# Substitutions in a minibinder against a YjjG-family nucleotidase

The target is the noncanonical pyrimidine nucleotidase, YjjG family, from Ligilactobacillus murinus.

Target sequence: MYKMKRYKTLLFDVDDTLLDFHAAQDQALDQLFTSVDIEPTATVKHAYATYNQGLWEKLERNEITRDELMATRFPTFFKEHFGKELANNSLNDRYLQFLANGHQALPGAREVLEDLAARDYELYIVTNGVKFIQEKRLRESKFEQYFKQIFISETLGAQKPS

Starting binder sequence: MDIKEELYEVLDEAFQELSRRPPPPAGTEEEIRFRTKSGWEFIARRTLDDDGDEELVLIVKNRSFR

Co-folded model of the target and the binder:
């Protein structure tokens, strides 16, 4: 057997690894749809969530870019589901601000981070999300202190800490 | 779902599996993917640093979420 150093570096995703993305998305969609006089029913939110997940899957397959996803998801969803032509993409920015307020931790997340802090690990975040949004969510959940740096990745596993 | 329990099981498994293998050639990486029954995906990555020491990285993610 080859002698190896102990594990030194752990890279964590944020959404549905440390923080509850579904809870954050649900509250963000409630606020977004309400802000434009659309009732945020379970049906509407599920339709958006399914549509959005499909876009992120295309991004992982390199079928669209992150910029294309961010620029088109709300204009396309509103046209297809409500027959509304949006004048601009301001709803995406508004959605992201609402999403940034969702920082509910998943079960076990705080405990594992506290336990790892007592060990000789270097911890990093790797996320597909918007960096300043994820930084805000990590700060407000009191998780930011555990991590040396946050990396943005269109595909998890593409980042290599130095 | 408890990430702590899953993480420590994977850390042990990844360490044992990679310990059975020779280090990768200089300038290359070796990855092993672990998928738990609960749906977590872990990626253990091994390289050599400039001193010839092994560097291990474990990537922790859940494939179901955006």
């Amino acid at each position: 057997m080859y002698k190896m150093k102990r594990y030194k570096t752990l890279l964590f995703d944020v959404d549905d690894t440390l923080l509850d993305f579904h809870a954050a998305q649900d509250q963000a969609l409630d606020q977004l749809f309400t802000s434009v006089d659309i009732e945020p029913t379970a049906t509407v939110k599920h339709a958006y969530a399914t549509y959005n997940q499909g876009l992120w899957e295309k991004l992982e397959r390199n079928e669209i870019t992150r910029d294309e996803l961010m620029a088109t998801r709300f204009p396309t969803f509103f046209k297809e589901h409500f027959g509304k032509e949006l004048a601009n993409n301001s709803l995406n920015d508004r959605y992201l601000q609402f999403l940034a307020n969702g920082h509910q931790a998943l079960p076990g997340a705080r405990e594992v981070l506290e336990d790892l802090a007592a060990r000789d690990y270097e911890l990093y975040i790797v996320t597909n999300g918007v960096k300043f949004i994820q930084e805000k969510r990590l700060r407000e959940s009191k998780f930011e202190q555990y991590f040396k740096q946050i990396f943005i990745s269109e595909t998890l596993g593409a980042q290599k800490p130095s | 779902m408890d990430i702590k329990e899953e993480l420590y099981e994977v850390l042990d498994e990844a360490f044992q599996e990679l310990s059975r293998r020779p280090p990768p050639p200089a300038g290359t990486e070796e990855e092993i993917r672990f998928r738990t029954k609960s749906g977590w995906e872990f990626i253990a990555r091994r390289t050599l640093d400039d001193d010839g020491d092994e560097e291990l990285v474990l990537i922790v993610k859940n494939r179901s979420f955006r």

All structures and effects on binding are computed estimates, and none has been tested experimentally.

## Round 1: I3V/K4R/R21F

The predicted binding outlook for I3V/K4R/R21F is negative. In the binder's helix, I3 originally rests on target G108 and V112, and K4 on target V112 and D115. The pose shifts, taking the smaller V3 to target L106, P107 and A109, and R4 away from D115. Binder L7 and Y8 both leave target L116, which may be the real cost. The new loop phenylalanine finds no stable partner. The starting design remains the baseline.

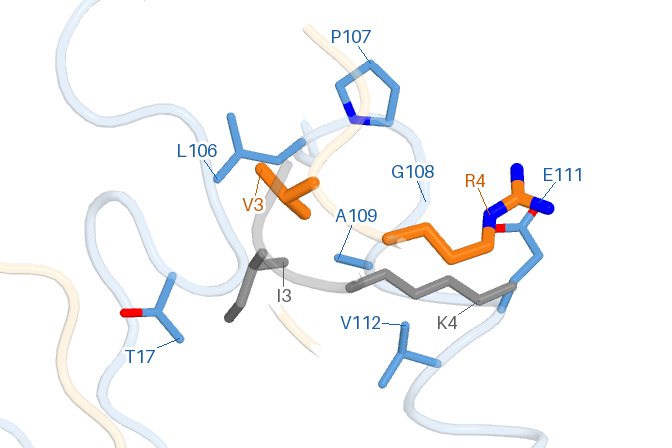
I3V/K4R near target P107, G108 and V112, with the old binder overlaid on the new pose, old side chains gray, new ones orange and target residues blue. These views use one predicted model apiece and draw its polar contacts as dashes; a bond that most other predictions lack is treated as absent in the text.

## Round 2: A14E/E54W/R66Q

Relative to the baseline, A14E/E54W/R66Q does essentially nothing to predicted binding. At the binder's tail, R66 only grazes the target, whereas Q66 hydrogen-bonds to target D15 and Q134 and lies against F21. However, binder E14 loses alanine's backbone hydrogen bond to target Y7, and the pose shifts. Binder W54 simply inherits the contact with target M4. Gains and losses may cancel, and nothing is kept.

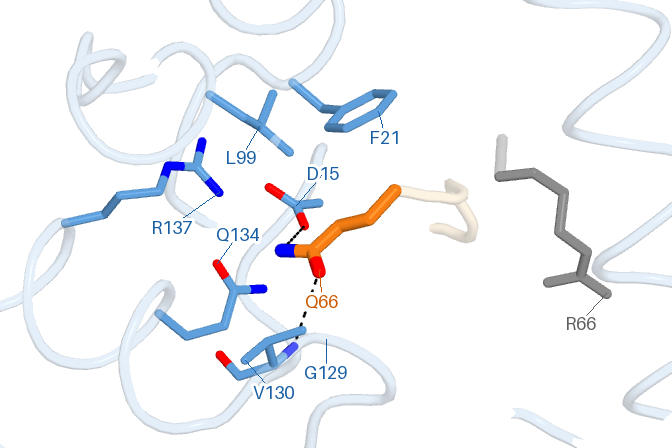
R66Q near target D15, F21 and Q134, with the old binder overlaid on the new pose.

## Round 3: M1F/E54Y/K61I

The call for M1F/E54Y/K61I is that modeled binding is flat. Binder F1 skims target P107 just as methionine does. In the binder's third strand, Y54 keeps target M4 and adds a backbone hydrogen bond with target K5, while I61 trades faint contacts with target D13 and T17 for L156. Lost packing at binder I3 and V57 may offset these additions. The baseline stands.

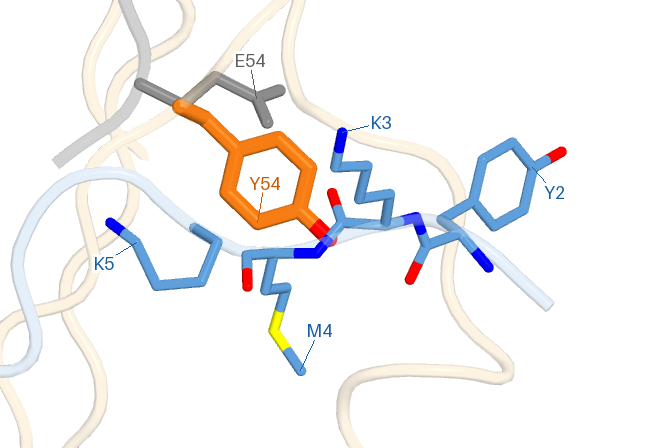
E54Y beside target Y2, K3, M4 and K5.

## Round 4: R20F/D49E/L58F/N62D

Against the target, R20F/D49E/L58F/N62D is predicted to perform worse than the baseline. Binder F58 preserves leucine's backbone pairing with target T9 and L11 and its packing against L10, and binder D62 keeps the backbone hydrogen bond to target T17. Binder F20 newly reaches target M1, while position 49 stays off the interface. The contacts do not explain the decline, and the set is dropped.

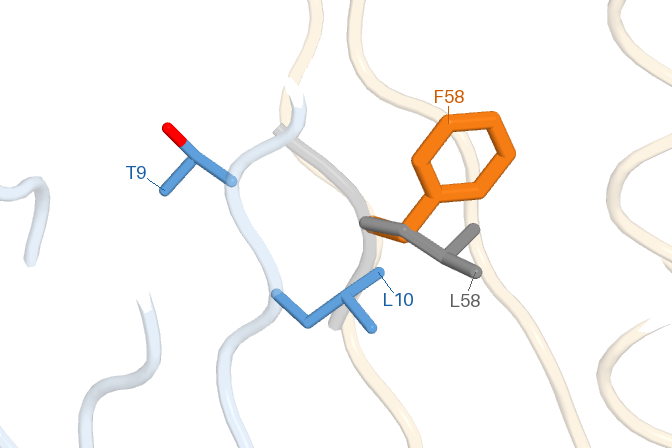
L58F beside target T9 and L10.

## Round 5: L56F/S64T/R66H

Taken as a set, L56F/S64T/R66H appears to favor binding in the model. Binder S64 has no stable partner, but T64 hydrogen-bonds to target D16 and the backbone of D15, and leans on F21. Threonine offers both a hydroxyl and a methyl group, plausibly suiting this acidic and aromatic patch. Binder H66 replaces the loosely placed arginine, hydrogen-bonding to target D15 and setting its ring against F21 and W56. Binder F56 exchanges packing against target M4 and Y7 for backbone pairing with T9. The credit cannot be divided, and all three enter the baseline.

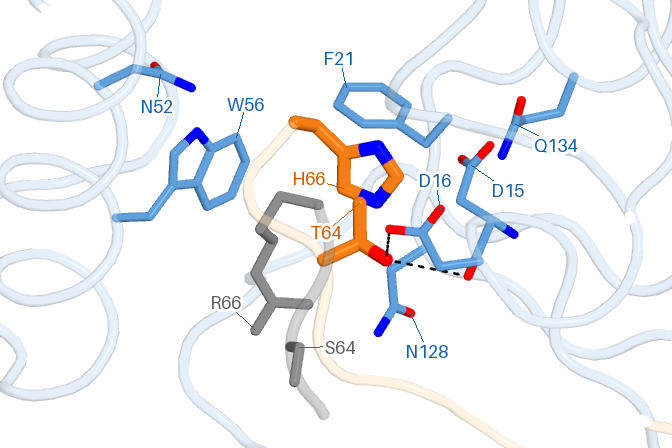
R66H and S64T among target D15, D16, F21 and W56.

## Round 6: W40F/F65Y

W40F/F65Y seems to help predicted binding. In the binder's second strand, F40 stays against target T17 but lacks the indole NH and loses the hydrogen bond to the target's D16 backbone. In the tail, Y65 retains aromatic packing with target Q53 and W56 while losing a backbone hydrogen bond to N52. Binder I3 gains target F12, a possible hydrophobic benefit, though the local contacts do not explain the improvement. Both substitutions carry forward.

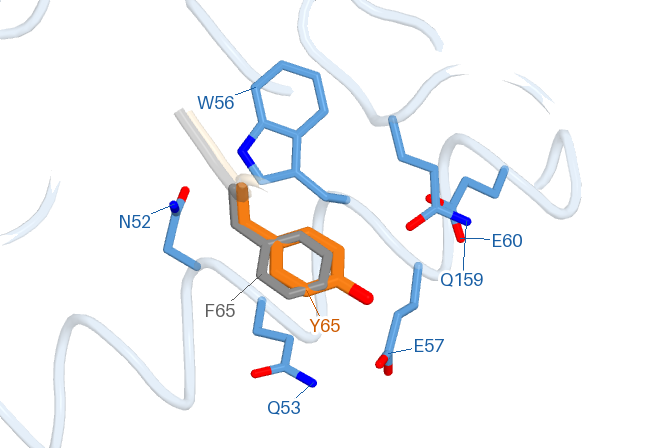
F65Y beside target N52, Q53, W56 and E57.

## Round 7: L7K/R33L/E54M

For L7K/R33L/E54M, the computed outlook is strongly negative. The binder can no longer be placed reliably, so its new contacts are unknown. In the baseline, binder L7 sits against target L116, while binder R33 has no lasting contact and E54 only brushes target R6. A charge on the helix's hydrophobic face is a likely cause, although L7K is not tested alone. The baseline is unchanged.

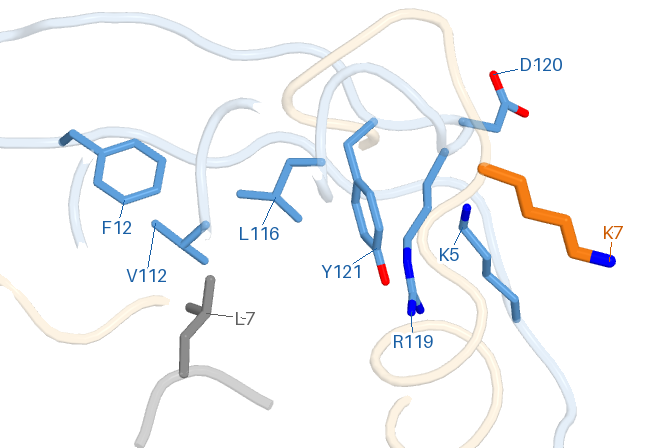
L7K near target F12, V112 and L116, with the variant overlaid on the earlier pose.

## Round 8: L7V/D12E/N62R/R63K

What L7V/D12E/N62R/R63K does to predicted binding is improve it. Binder V7 remains hydrophobic but meets target V112 instead of L116, and the longer E12 just reaches target R6. In the tail, R62 preserves asparagine's contacts with target D16 and T17, and K63 preserves arginine's salt bridge to target E60. A better seating of the helix is possible, but these modest changes single out no cause. All four join the baseline.

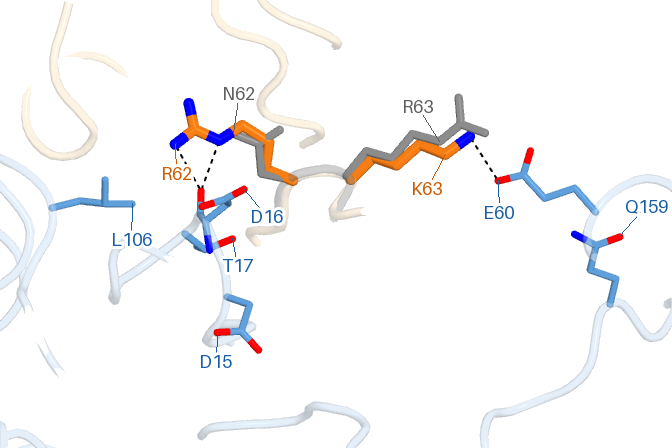
N62R/R63K near target D16, T17 and E60.

## Round 9: E12S/F15L/F56L/Y65F

The call on E12S/F15L/F56L/Y65F is that expected binding is sharply down. Binder F15 and F56 both cover target R6 and Y7. As leucines, the first moves to target M4 and the second keeps only glancing contacts. Binder S12 loses a faint touch on target R6, while F65 holds the same partners as tyrosine. Removing both rings from around target Y7 is the most plausible cost. None is kept.

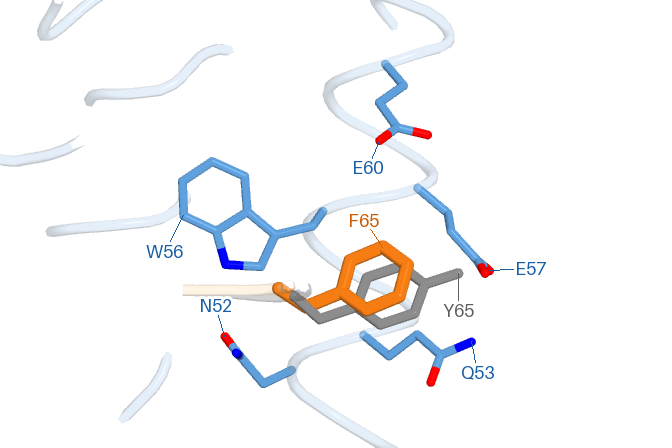
Y65F beside target Q53, W56 and E57.

## Round 10: A14D/D53N/E54K/K61E

In the model, A14D/D53N/E54K/K61E performs far worse than the baseline. Binder A14 fits against target Y7, a contact that the charged aspartate loses. Binder K61 lies against target D13, whereas E61 hardly meets it, perhaps because like charges repel. Binder N53 stays off the interface and K54 only grazes target R6. Either new acid could be responsible, and the baseline holds.

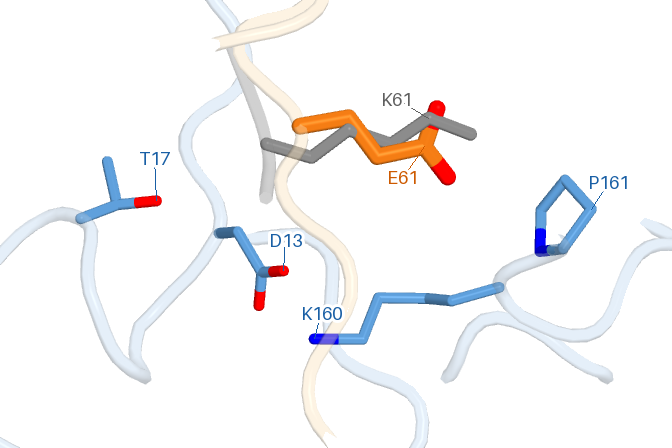
K61E near target D13, T17 and K160.

## Round 11: D2N/E12D/L18I

Taken together, D2N/E12D/L18I appears to strongly disfavor modeled binding. Binder N2 loosens aspartate's contact with target G108, and neighboring I3 leaves target F12, T17 and G108 for L106 and P107. The shorter binder D12 no longer reaches target R6, and I18 is as peripheral as leucine. The displacement of I3 may matter most, but which substitution drives it is unclear. The set is discarded.

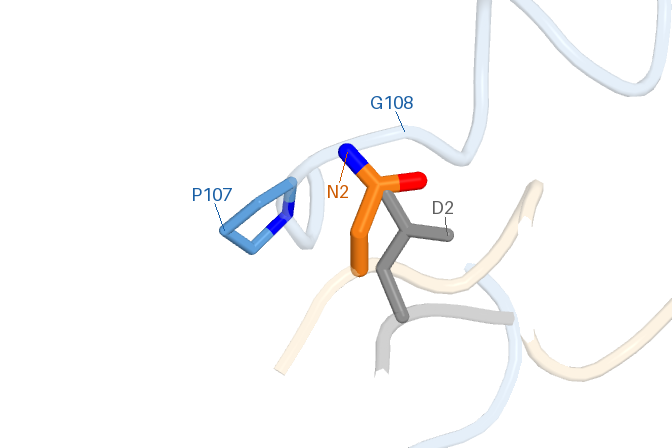
D2N beside target P107 and G108.

## Round 12: D2N/R45Y

D2N/R45Y seems to hurt predicted binding badly. Binder N2 again sits loosely by target P107 and G108, and binder I3 again gives up target F12 and T17. Position 45, in the binder's second strand, has no lasting target contact as arginine or tyrosine, so any effect there is presumably indirect. The baseline stays.

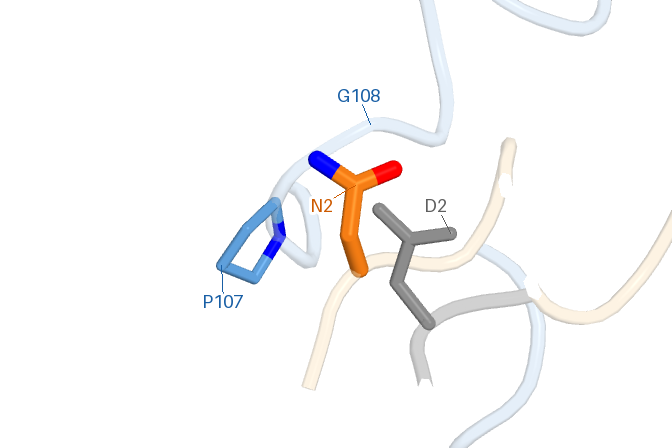
D2N with target P107 and G108.

## Round 13: D2N/P23E/K61S

The modeled outlook for D2N/P23E/K61S is negative. Binder S61 keeps lysine's contact with target D13, and loop position 23 remains off the interface. Binder N2 has only a light hold on target G108, binder I3 leaves target F12 and T17, and binder L11 loses target Y7. A displaced helix is again a reasonable explanation. Nothing carries forward.

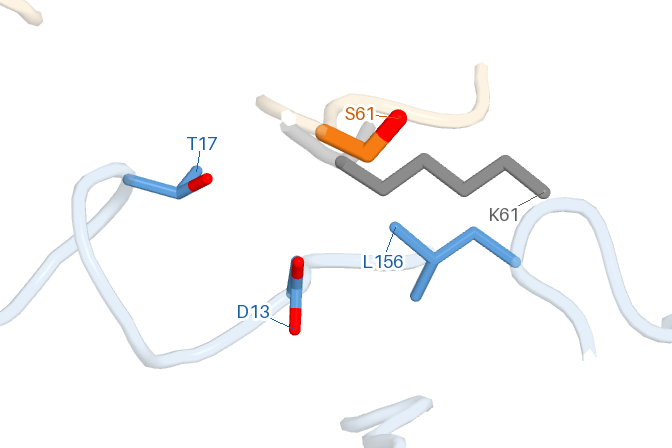
K61S near target D13, T17 and L156.

## Round 14: D2N/K37E

Compared with the baseline, D2N/K37E does essentially nothing to computed binding. This time binder N2 stays against target G108 and binder I3 keeps its partners, while loop position 37 remains unengaged. Asparagine is therefore tolerable in some settings, suggesting that the three preceding declines depend at least partly on the accompanying substitutions. The baseline keeps D2 and K37.

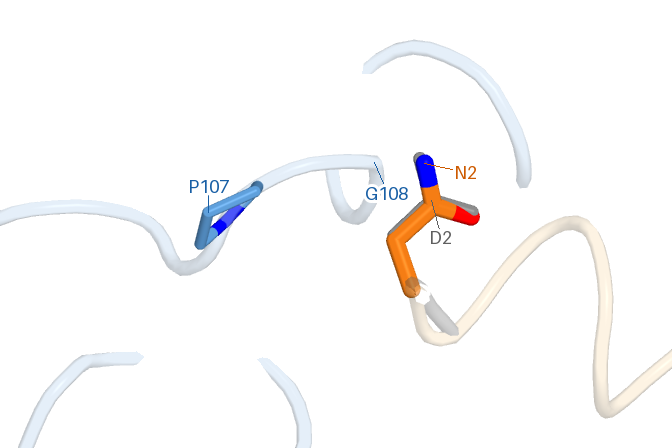
D2N next to target P107 and G108.

## Round 15: A44Y/L58K/T64L

The call for A44Y/L58K/T64L is that predicted binding is far down. Binder K58 loses leucine's backbone pairing with target T9 and L11 and its packing against Y7 and L10, leaving only a contact with target L11. Binder L64 stays by target D15, D16 and F21 but has no hydroxyl and loses threonine's hydrogen bonds. The bulky binder Y44 loses alanine's contact with target Y7, and the pose shifts. Each change could contribute, and all are dropped.

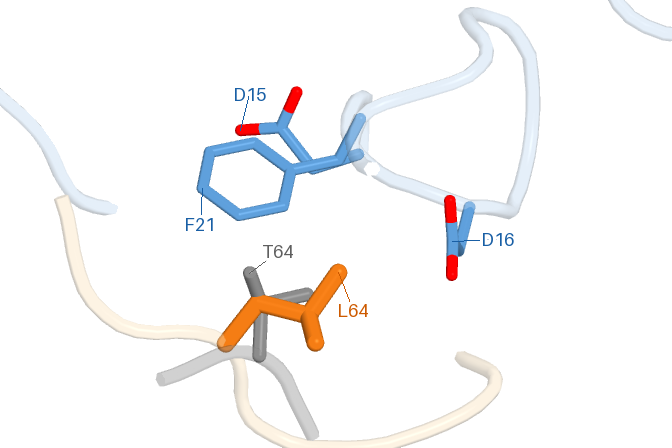
T64L among target D15, D16 and F21.

## Round 16: L11F/E54M

Against the target, L11F/E54M is expected to perform worse than the baseline. Binder F11 keeps leucine's contact with target Y7 and adds target L10 and Y121, while position 54 has no stable partner before or after. The broader packing does not account for the decline. Crowding by the ring or an indirect effect of methionine is possible. Neither is retained.

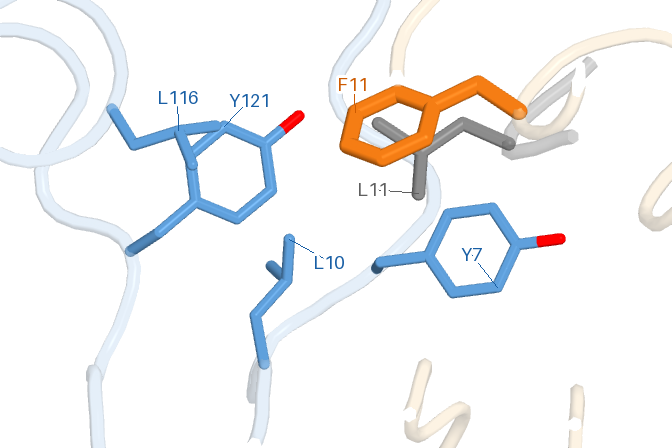
L11F among target Y7, L10, L116 and Y121.

## Round 17: D49T/K61S

As a pair, D49T/K61S appears neutral for predicted binding. Binder position 49 stays off the interface, and S61 meets target D13 as lysine does, although binder V57 loses target L11. A positive charge at position 61 thus seems dispensable, even beside an aspartate. The baseline is unchanged.

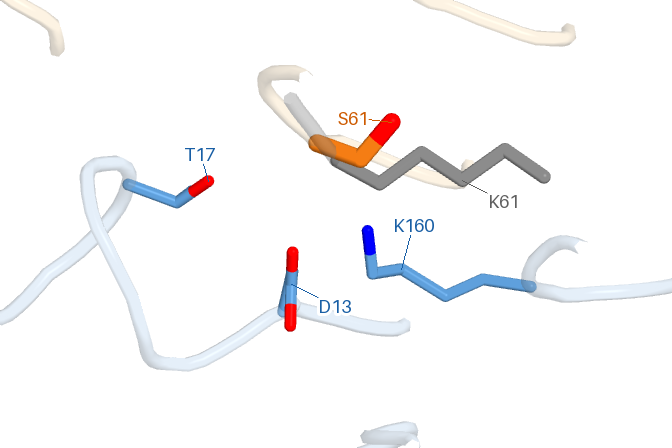
K61S near target D13, T17 and K160.

## Round 18: F15A/H66Q

F15A/H66Q seems to hurt modeled binding severely. Without its ring, binder position 15 loses target R6 and scarcely reaches Y7. Binder Q66 keeps target F21 and hydrogen-bonds to Q134 and the V130 backbone, but gives up histidine's contacts with target D15 and W56. The result echoes the loss of binder F15 in round 9, though neither round isolates it. Both substitutions are dropped.

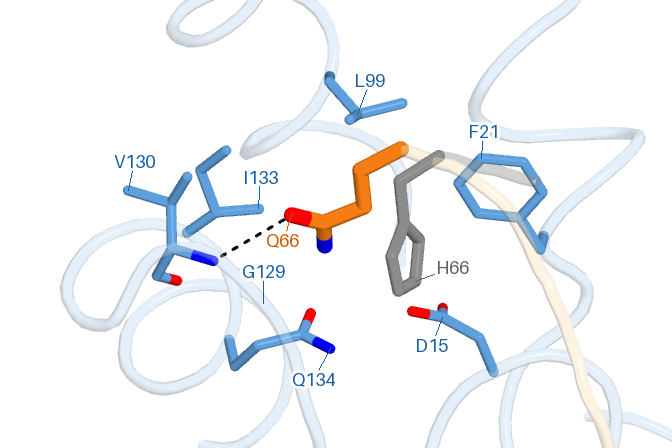
H66Q near target D15, F21, V130 and Q134.

## The best design and what the target favors

The round 8 baseline is the best overall, with predicted binding far better than the start. It carries L7V/D12E/W40F/L56F/N62R/R63K/S64T/F65Y/R66H, and its interface is modeled with confidence.

Final binder sequence: MDIKEEVYEVLEEAFQELSRRPPPPAGTEEEIRFRTKSGFEFIARRTLDDDGDEEFVLIVKRKTYH

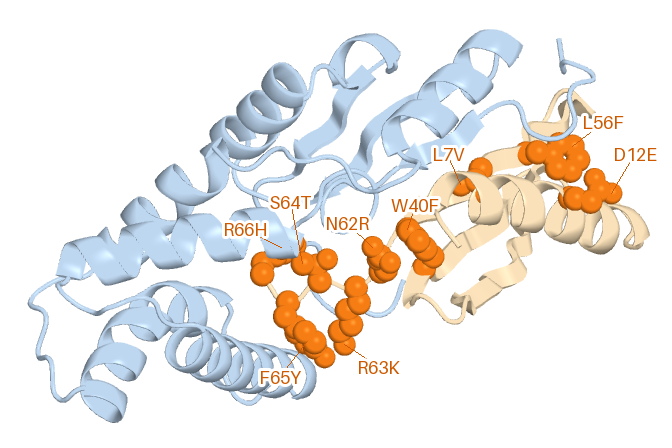
The final complex, with the target pale blue, the binder pale orange and side chains that differ from the start as orange spheres.

Because substitutions come in groups, preferences at single positions are inferences. The predictions favor a hydrophobic binder strand at positions 57 to 60, with L58 and V60 pairing their backbones with target T9, L11 and D13. Around target R6 and Y7, they favor aromatic binder F15 and F56, supported by L11 and small alanines at 14 and 44. In the binder's helix, they favor I3 against target F12, a compact hydrophobe at 7 against target V112, and Y8 across target D115, L116 and R119.

The favored tail has a positive residue at 63 for target E60, threonine at 64 for target D15, D16 and F21, an aromatic ring at 65 for target W56, and histidine at 66 for target D15, F21 and W56.

On the binder, the predictions argue against lysine at 7 or 58, shrinking the rings at 15 and 56, adding bulk at 44, removing the hydroxyl at 64, and placing acids at 14 and 61 together. They also disfavor combinations that pull binder I3 away from target F12, even when new contacts form elsewhere.